# Editing a minibinder against adenylate kinase

The starting design is a 63-residue minibinder with three helices. It sets its first helix and the following loop against adenylate kinase, with the other helices reaching neighbouring patches.

Target sequence: MINIVLFGKPGAGKGTQAEFLKEKYNLTHLSTGDIFRFNIKNETELGKLAKTFMDKGDLVPDAVTIKMLESEVDKNQHSKGFLFDGFPRTLAQAAALDTFLASKDQEVTATIALEADDEILVQRLLERGKTSGRVDDQDEEKIRNRYQEYNEKTAPLMSYYKNNKKFHAVNGIGTIQEITKRLSEVINNL

Starting design: EEEERRERERMLAFLKDLRDIFMFSDEDKDADYLDELIERLKSGKLSIDEVRELVREFYDNLQ

Here is the predicted structure of the unmutated complex.
């Protein structure tokens, strides 16, 4: 059973790599955004519960998010492991994930961060926007602000996993195949 | 005044957490929309009540 947390800034290609890793290692991809959308759209009991918090303008408790993840884990008992994407986002969530996996006699096997210079990723997103014909200076500032927030929020998480000897940084610059090879080398040595 | 300030701060915290769910999950379109709501609430271009309605519509339009 292999459980991986994948980190990557917007534009780093995290979703593309998750798809390749999922197929290569027979992992179930658990995207928090997808799981949240599924539960809200389908009006599951957990989706209805989350919505009661959201309607008040309140944060959805981590326990609700963990129960949604647990539901997906239980649905996929034949999987070789899980690729967690978008969770954890805080130290409290990281601890909650560890507690949840321990209840299943499992653990986070590794965390892998796709690393790239912010300047390279900013230029990549701006070039992508040129094909739409709607790039302006405010878009660059918004991208940079989002990267700053992402970096600030992930730094404590990365330290947490480094201290537990579970953190791996991978150069996220290259062709899709080059990056997949680097990720595969990390996973093959776990 | 102070009550409105606290309510605005809670709404901003909620919007940022909701945006982070989508940002960390590579849902850039949804994250971008929520960032726009955050900026409009901060600048006063949207009221708290208008943001609540837009967030409700955002849920209802999740596919």

On helix 1, the binder's I21 rests against the target's T32 and F36, while F24 nestles among the target's G86, R89, Y150 and T154. Acidic side chains in the loop and helix 2 pair with the target's K14, R37 and R146. Helix 3 lies against the target's K51 and M54.

All structures and outcomes here are computed predictions, with nothing measured in a lab. Each trial edits the parent sequence, meaning the best design so far, and only improvements are carried forward.

## Helix 1 and its charged neighbours

How do R19L and D32N together affect binding? They are predicted to impair it. In the parent sequence, R19 on helix 1 forms a salt bridge with the target's E149, and D32 on helix 2 forms one with the target's R146. The variant cannot be placed reliably, plausibly because both charges are gone.

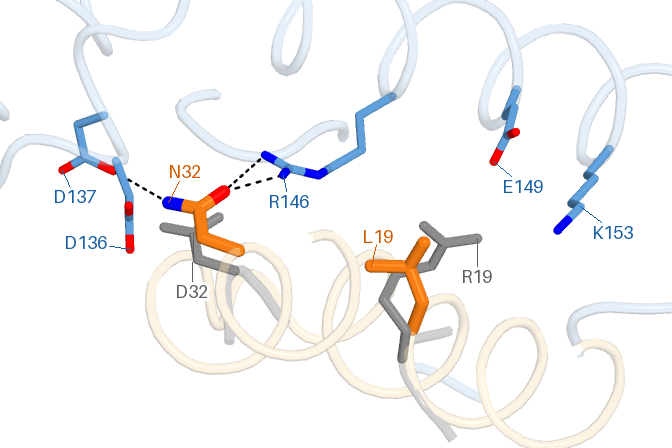
R19L and D32N near the target's E149, K153 and R146, with old side chains gray, new ones orange and target residues blue. Throughout, dashed lines are the polar contacts of just the one model drawn; a bond that most other predictions lack is treated as absent in the text.

Should F14E count as a downgrade? No, it is modelled as a lateral move. On helix 1, the phenylalanine lies against the target's M54, G57 and D58, whereas glutamate meets the target's L59. The binder's L15 and R52 gain contacts nearby, perhaps offsetting the salt bridge its D17 loses with the target's R89.

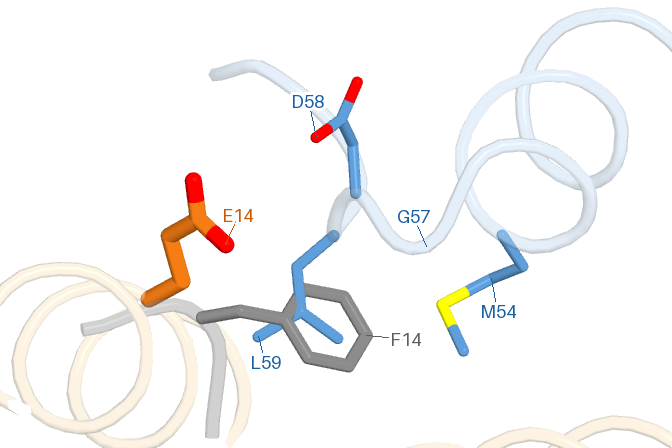
F14E beside the target's M54, G57, D58 and L59.

Suppose we swap in L18A and D28E: is that an upgrade? No, the prediction is more of a wash. On helix 1, alanine gives up only a glancing contact with the target's M54. On helix 2, the longer glutamate reaches the target's R128, R134 and G11 backbone. The contacts don't explain why this brings no gain.

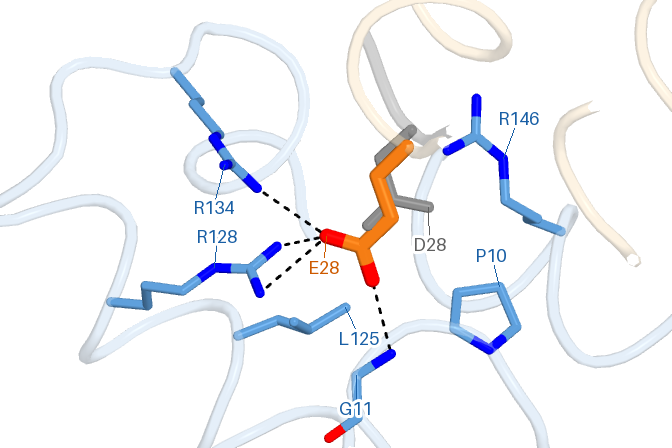
D28E near the target's P10, G11, R128 and R134.

What do D17M and I21W do to binding? They weaken it in the prediction, leaving no dependable placement. Methionine cannot keep D17's salt bridge from helix 1 to the target's R89, and tryptophan may be too bulky for I21's place against the target's T32 and F36. Either edit could be responsible.

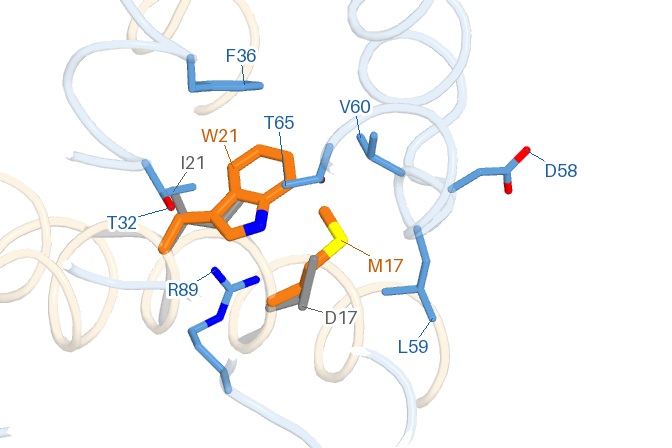
D17M and I21W with the target's T32, F36, L59 and R89.

## The loop and its flanking helices

Is the E27Q and D28E variant a downgrade from the parent sequence? No, it is a large predicted upgrade, and both edits are kept. In the loop, E27 pairs with the target's R37 but sits close to the negative charge of the target's D34. Neutral glutamine hydrogen-bonds to both, while E28 again reaches the target's G11 and R128. Since D28E brings no gain alongside L18A, relief of repulsion is a likely explanation, though neither edit is tested alone.

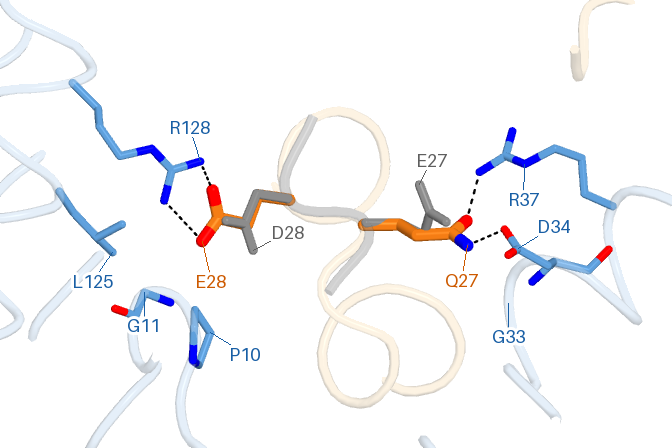
E27Q and D28E with the target's G11, D34, R37 and R128.

Would adding L18N and D32A be an upgrade? No, it is a computed downgrade. Polar asparagine gives up L18's hydrophobic contact between helix 1 and the target's F36, and alanine removes D32's salt bridge to the target's R146. The binder's E28 picks up that arginine, apparently without making up the difference.

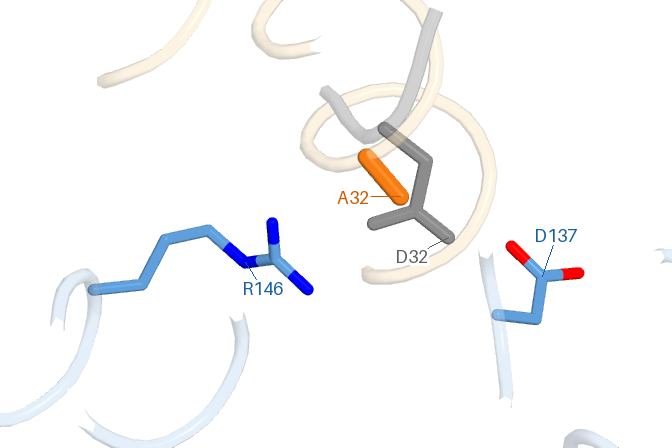
D32A beside the target's D137 and R146.

How does binding fare with F22L and Q27N? It is predicted to suffer badly, and the binder's position becomes uncertain. In the parent sequence, F22 on helix 1 covers the target's G33, and Q27 hydrogen-bonds to the target's D34 and R37. Leucine lacks the flat ring, and the shorter asparagine may not reach those partners.

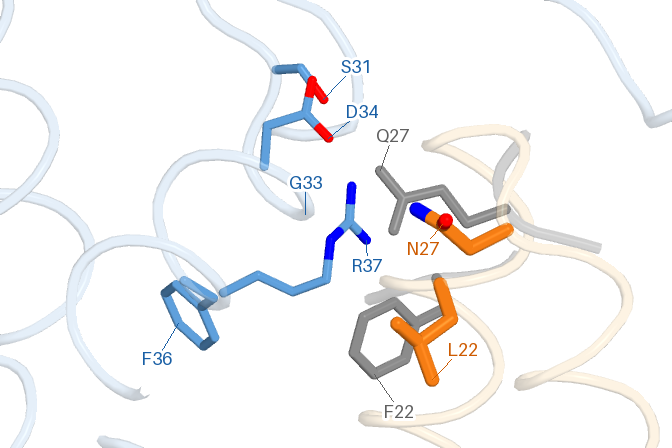
F22L and Q27N near the target's G33, D34 and R37.

Should D20K with Q63W be considered a downgrade? Yes, a large one in the prediction, with no trustworthy bound arrangement. D20 on helix 1 pairs with the target's K153, so lysine could turn attraction into repulsion. The binder's terminal Q63 only grazes the target's R37 and K41, but a bulky tryptophan there may share the blame.

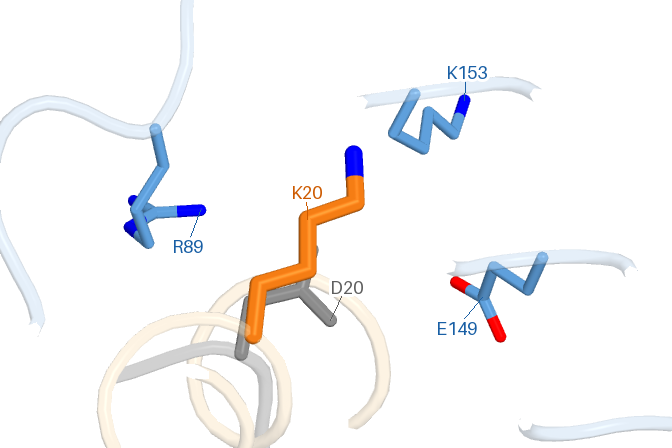
D20K with the target's R89, E149 and K153.

Suppose E28N and E36K go in: does binding improve? No, it is expected to stay about the same. On helix 2, asparagine loses E28's bonds to the target's G11 and R128, while position 36 stays at the fringe of the interface. Those bonds seem dispensable, unless the lysine compensates.

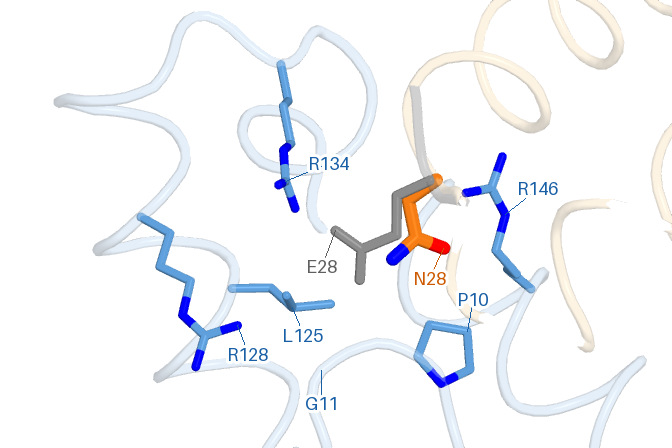
E28N near the target's G11, R128 and R134.

## The hydrophobic end of helix 1

What is the effect of F24L? Predicted binding is impaired. Leucine keeps the backbone hydrogen bond to the target's K14 and still meets the target's R89 and Y150, but loses its hold on G86, K153 and T154. The smaller side chain probably underfills this pocket.

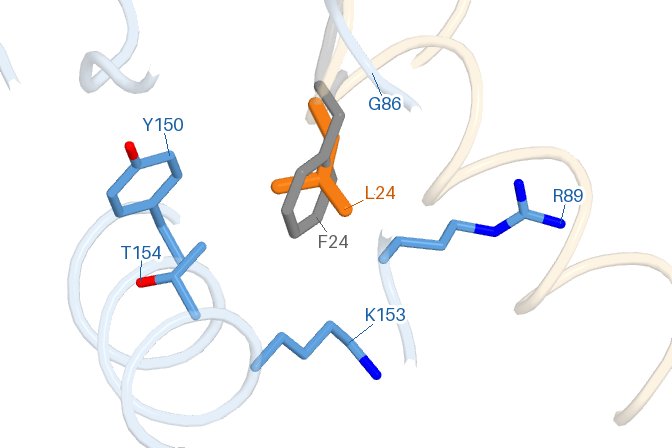
F24L among the target's G86, R89, Y150, K153 and T154.

Do I21D and E28K amount to a downgrade? Yes, a steep computed one, with no reliable placement. Aspartate puts a charge where I21 makes nonpolar contact with the target's T32 and F36. Lysine brings a positive charge to where E28 pairs with the target's R128. Both are plausible costs, and this trial cannot separate them.

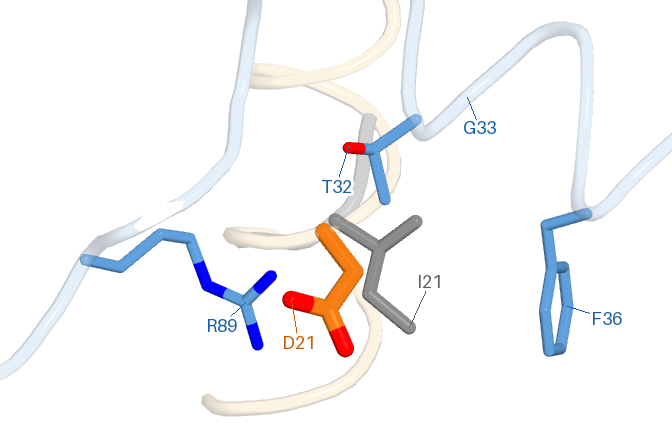
I21D, laid onto the parent sequence's pose, near the target's T32, G33, F36 and R89.

Would swapping in F24I be an upgrade? No, it is a large predicted downgrade, and the binder finds no convincing position. Like leucine, isoleucine lacks the ring that spans the pocket around the target's R89 and Y150. It also branches closer to the backbone, which may make the fit more awkward.

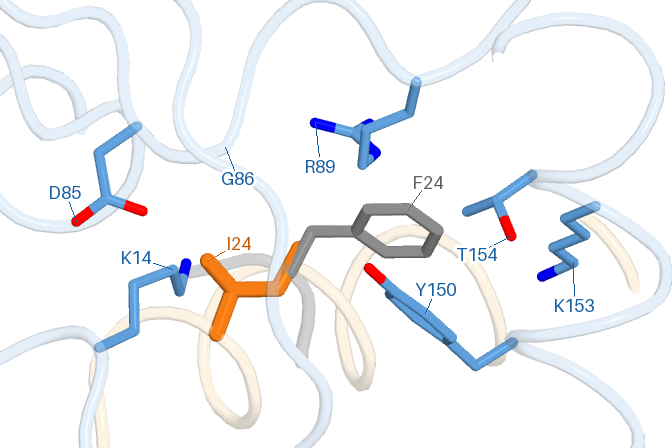
F24I with the target's K14, G86, R89 and Y150.

## Helix 3

How do R56I and Y59A change binding? They improve it in the model, and both join the parent sequence. Isoleucine settles against the target's D55, which R56 only brushes. Alanine stays against the target's K51 but gives up tyrosine's contacts with the target's M54 and D55. Meanwhile, the binder's M11, F14 and L18 gain contacts with the target's G57, L59 and M54, respectively. Trimming helix 3 may let helix 1 sit closer.

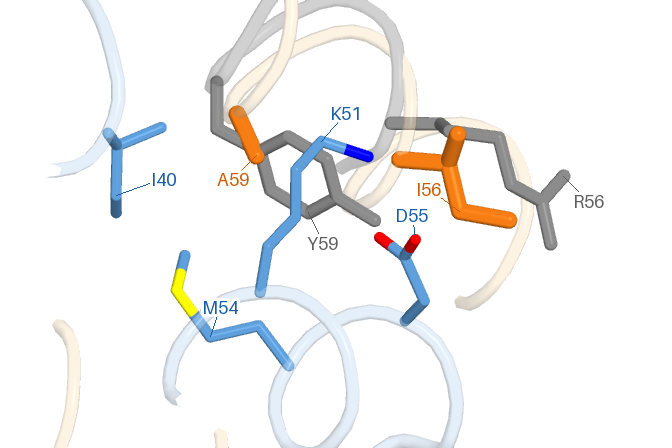
R56I and Y59A beside the target's I40, K51, M54 and D55.

## The turn from helix 1 into helix 2

Is F22L with A31G a step down from the parent sequence? Yes, predicted binding falls sharply. Leucine meets the target's R37 in place of G33, and the binder's S25 loses its hydrogen bond to that glycine. A31 has little contact with the target, but glycine there may loosen helix 2. Both trials containing F22L fare badly, which casts suspicion on it without isolating it.

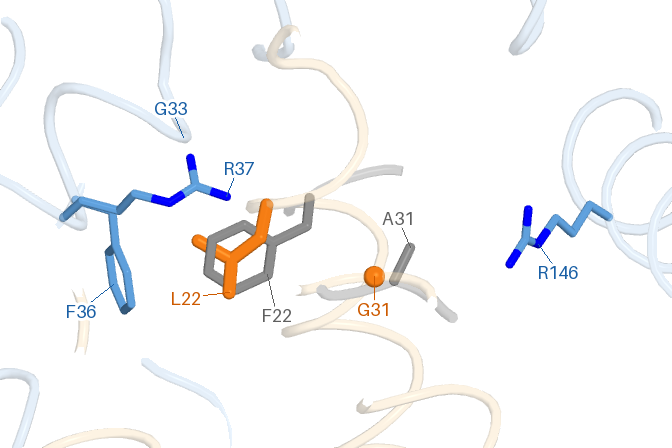
F22L and A31G with the target's G33, F36, R37 and R146.

Suppose the loop takes S25P: is that an upgrade? Yes, a predicted upgrade, and it is carried forward. Proline trades serine's hydrogen bond to the target's G33 for contact with the target's D85. The backbone of the binder's I21 now hydrogen-bonds to the target's T32 and G33. Proline's rigid ring may hold the loop in a shape that favors these bonds.

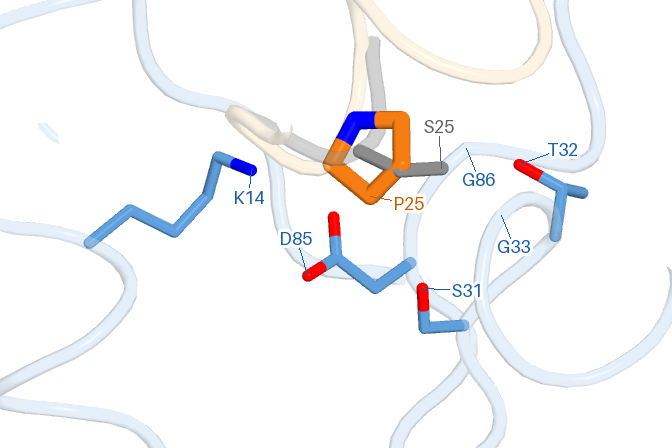
S25P near the target's T32, G33 and D85.

What does D32N do on its own? It impairs modelled binding. Aspartate forms salt bridges with the target's R134 and R146, despite sitting near the target's acidic D136. Asparagine hydrogen-bonds to D136 and R146 instead. Here the attraction to the arginines seems to outweigh the nearby repulsion.

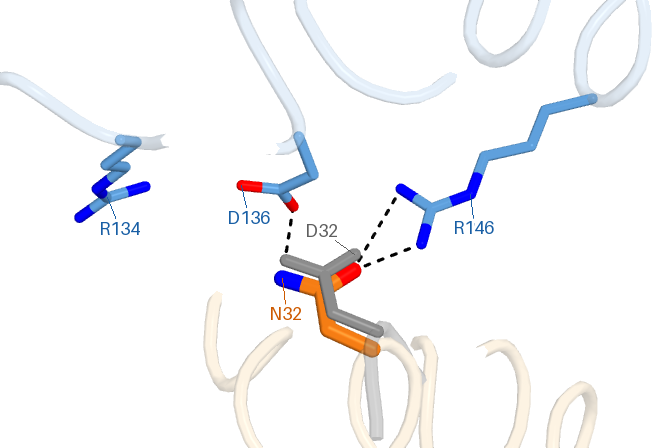
D32N beside the target's R134, D136 and R146.

## The whole interface

The best design carries S25P, E27Q, D28E, R56I and Y59A. It is predicted to bind far better than the start, with a confidently modelled interface.

Final design: EEEERRERERMLAFLKDLRDIFMFPDQEKDADYLDELIERLKSGKLSIDEVRELVIEFADNLQ

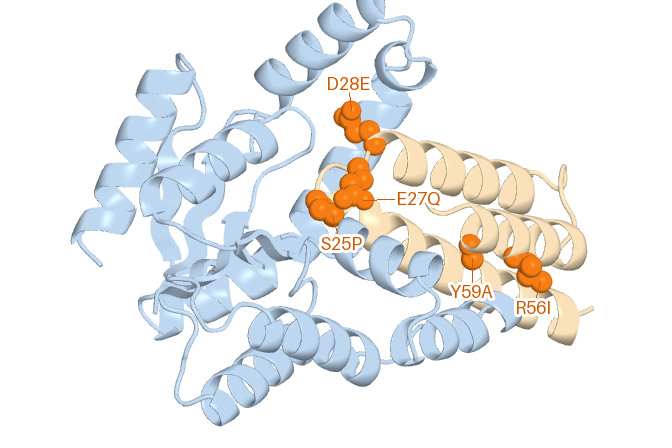
The final complex, with the target pale blue, the binder pale orange and side chains that differ from the start as orange spheres.

On the binder's helix 1, the predictions favor phenylalanine at 24, filling the pocket by the target's R89 and Y150. Paired edits also suggest keeping a modest hydrophobe at 21, a ring at 22 and the salt bridges of D17, R19 and D20.

In the loop, they favor proline at 25 and probably neutral glutamine at 27, between the target's oppositely charged D34 and R37. Helix 2 does best with an acid at 32, facing the target's R146, while position 28 seems to tolerate a neutral residue. On helix 3, I56 and A59 are favored as a pair.

The predictions argue against leucine or isoleucine at binder position 24 and against neutralizing 32. Less certainly, they warn against bulk or charge at 21, leucine at 22 and lysines facing the target's basic residues.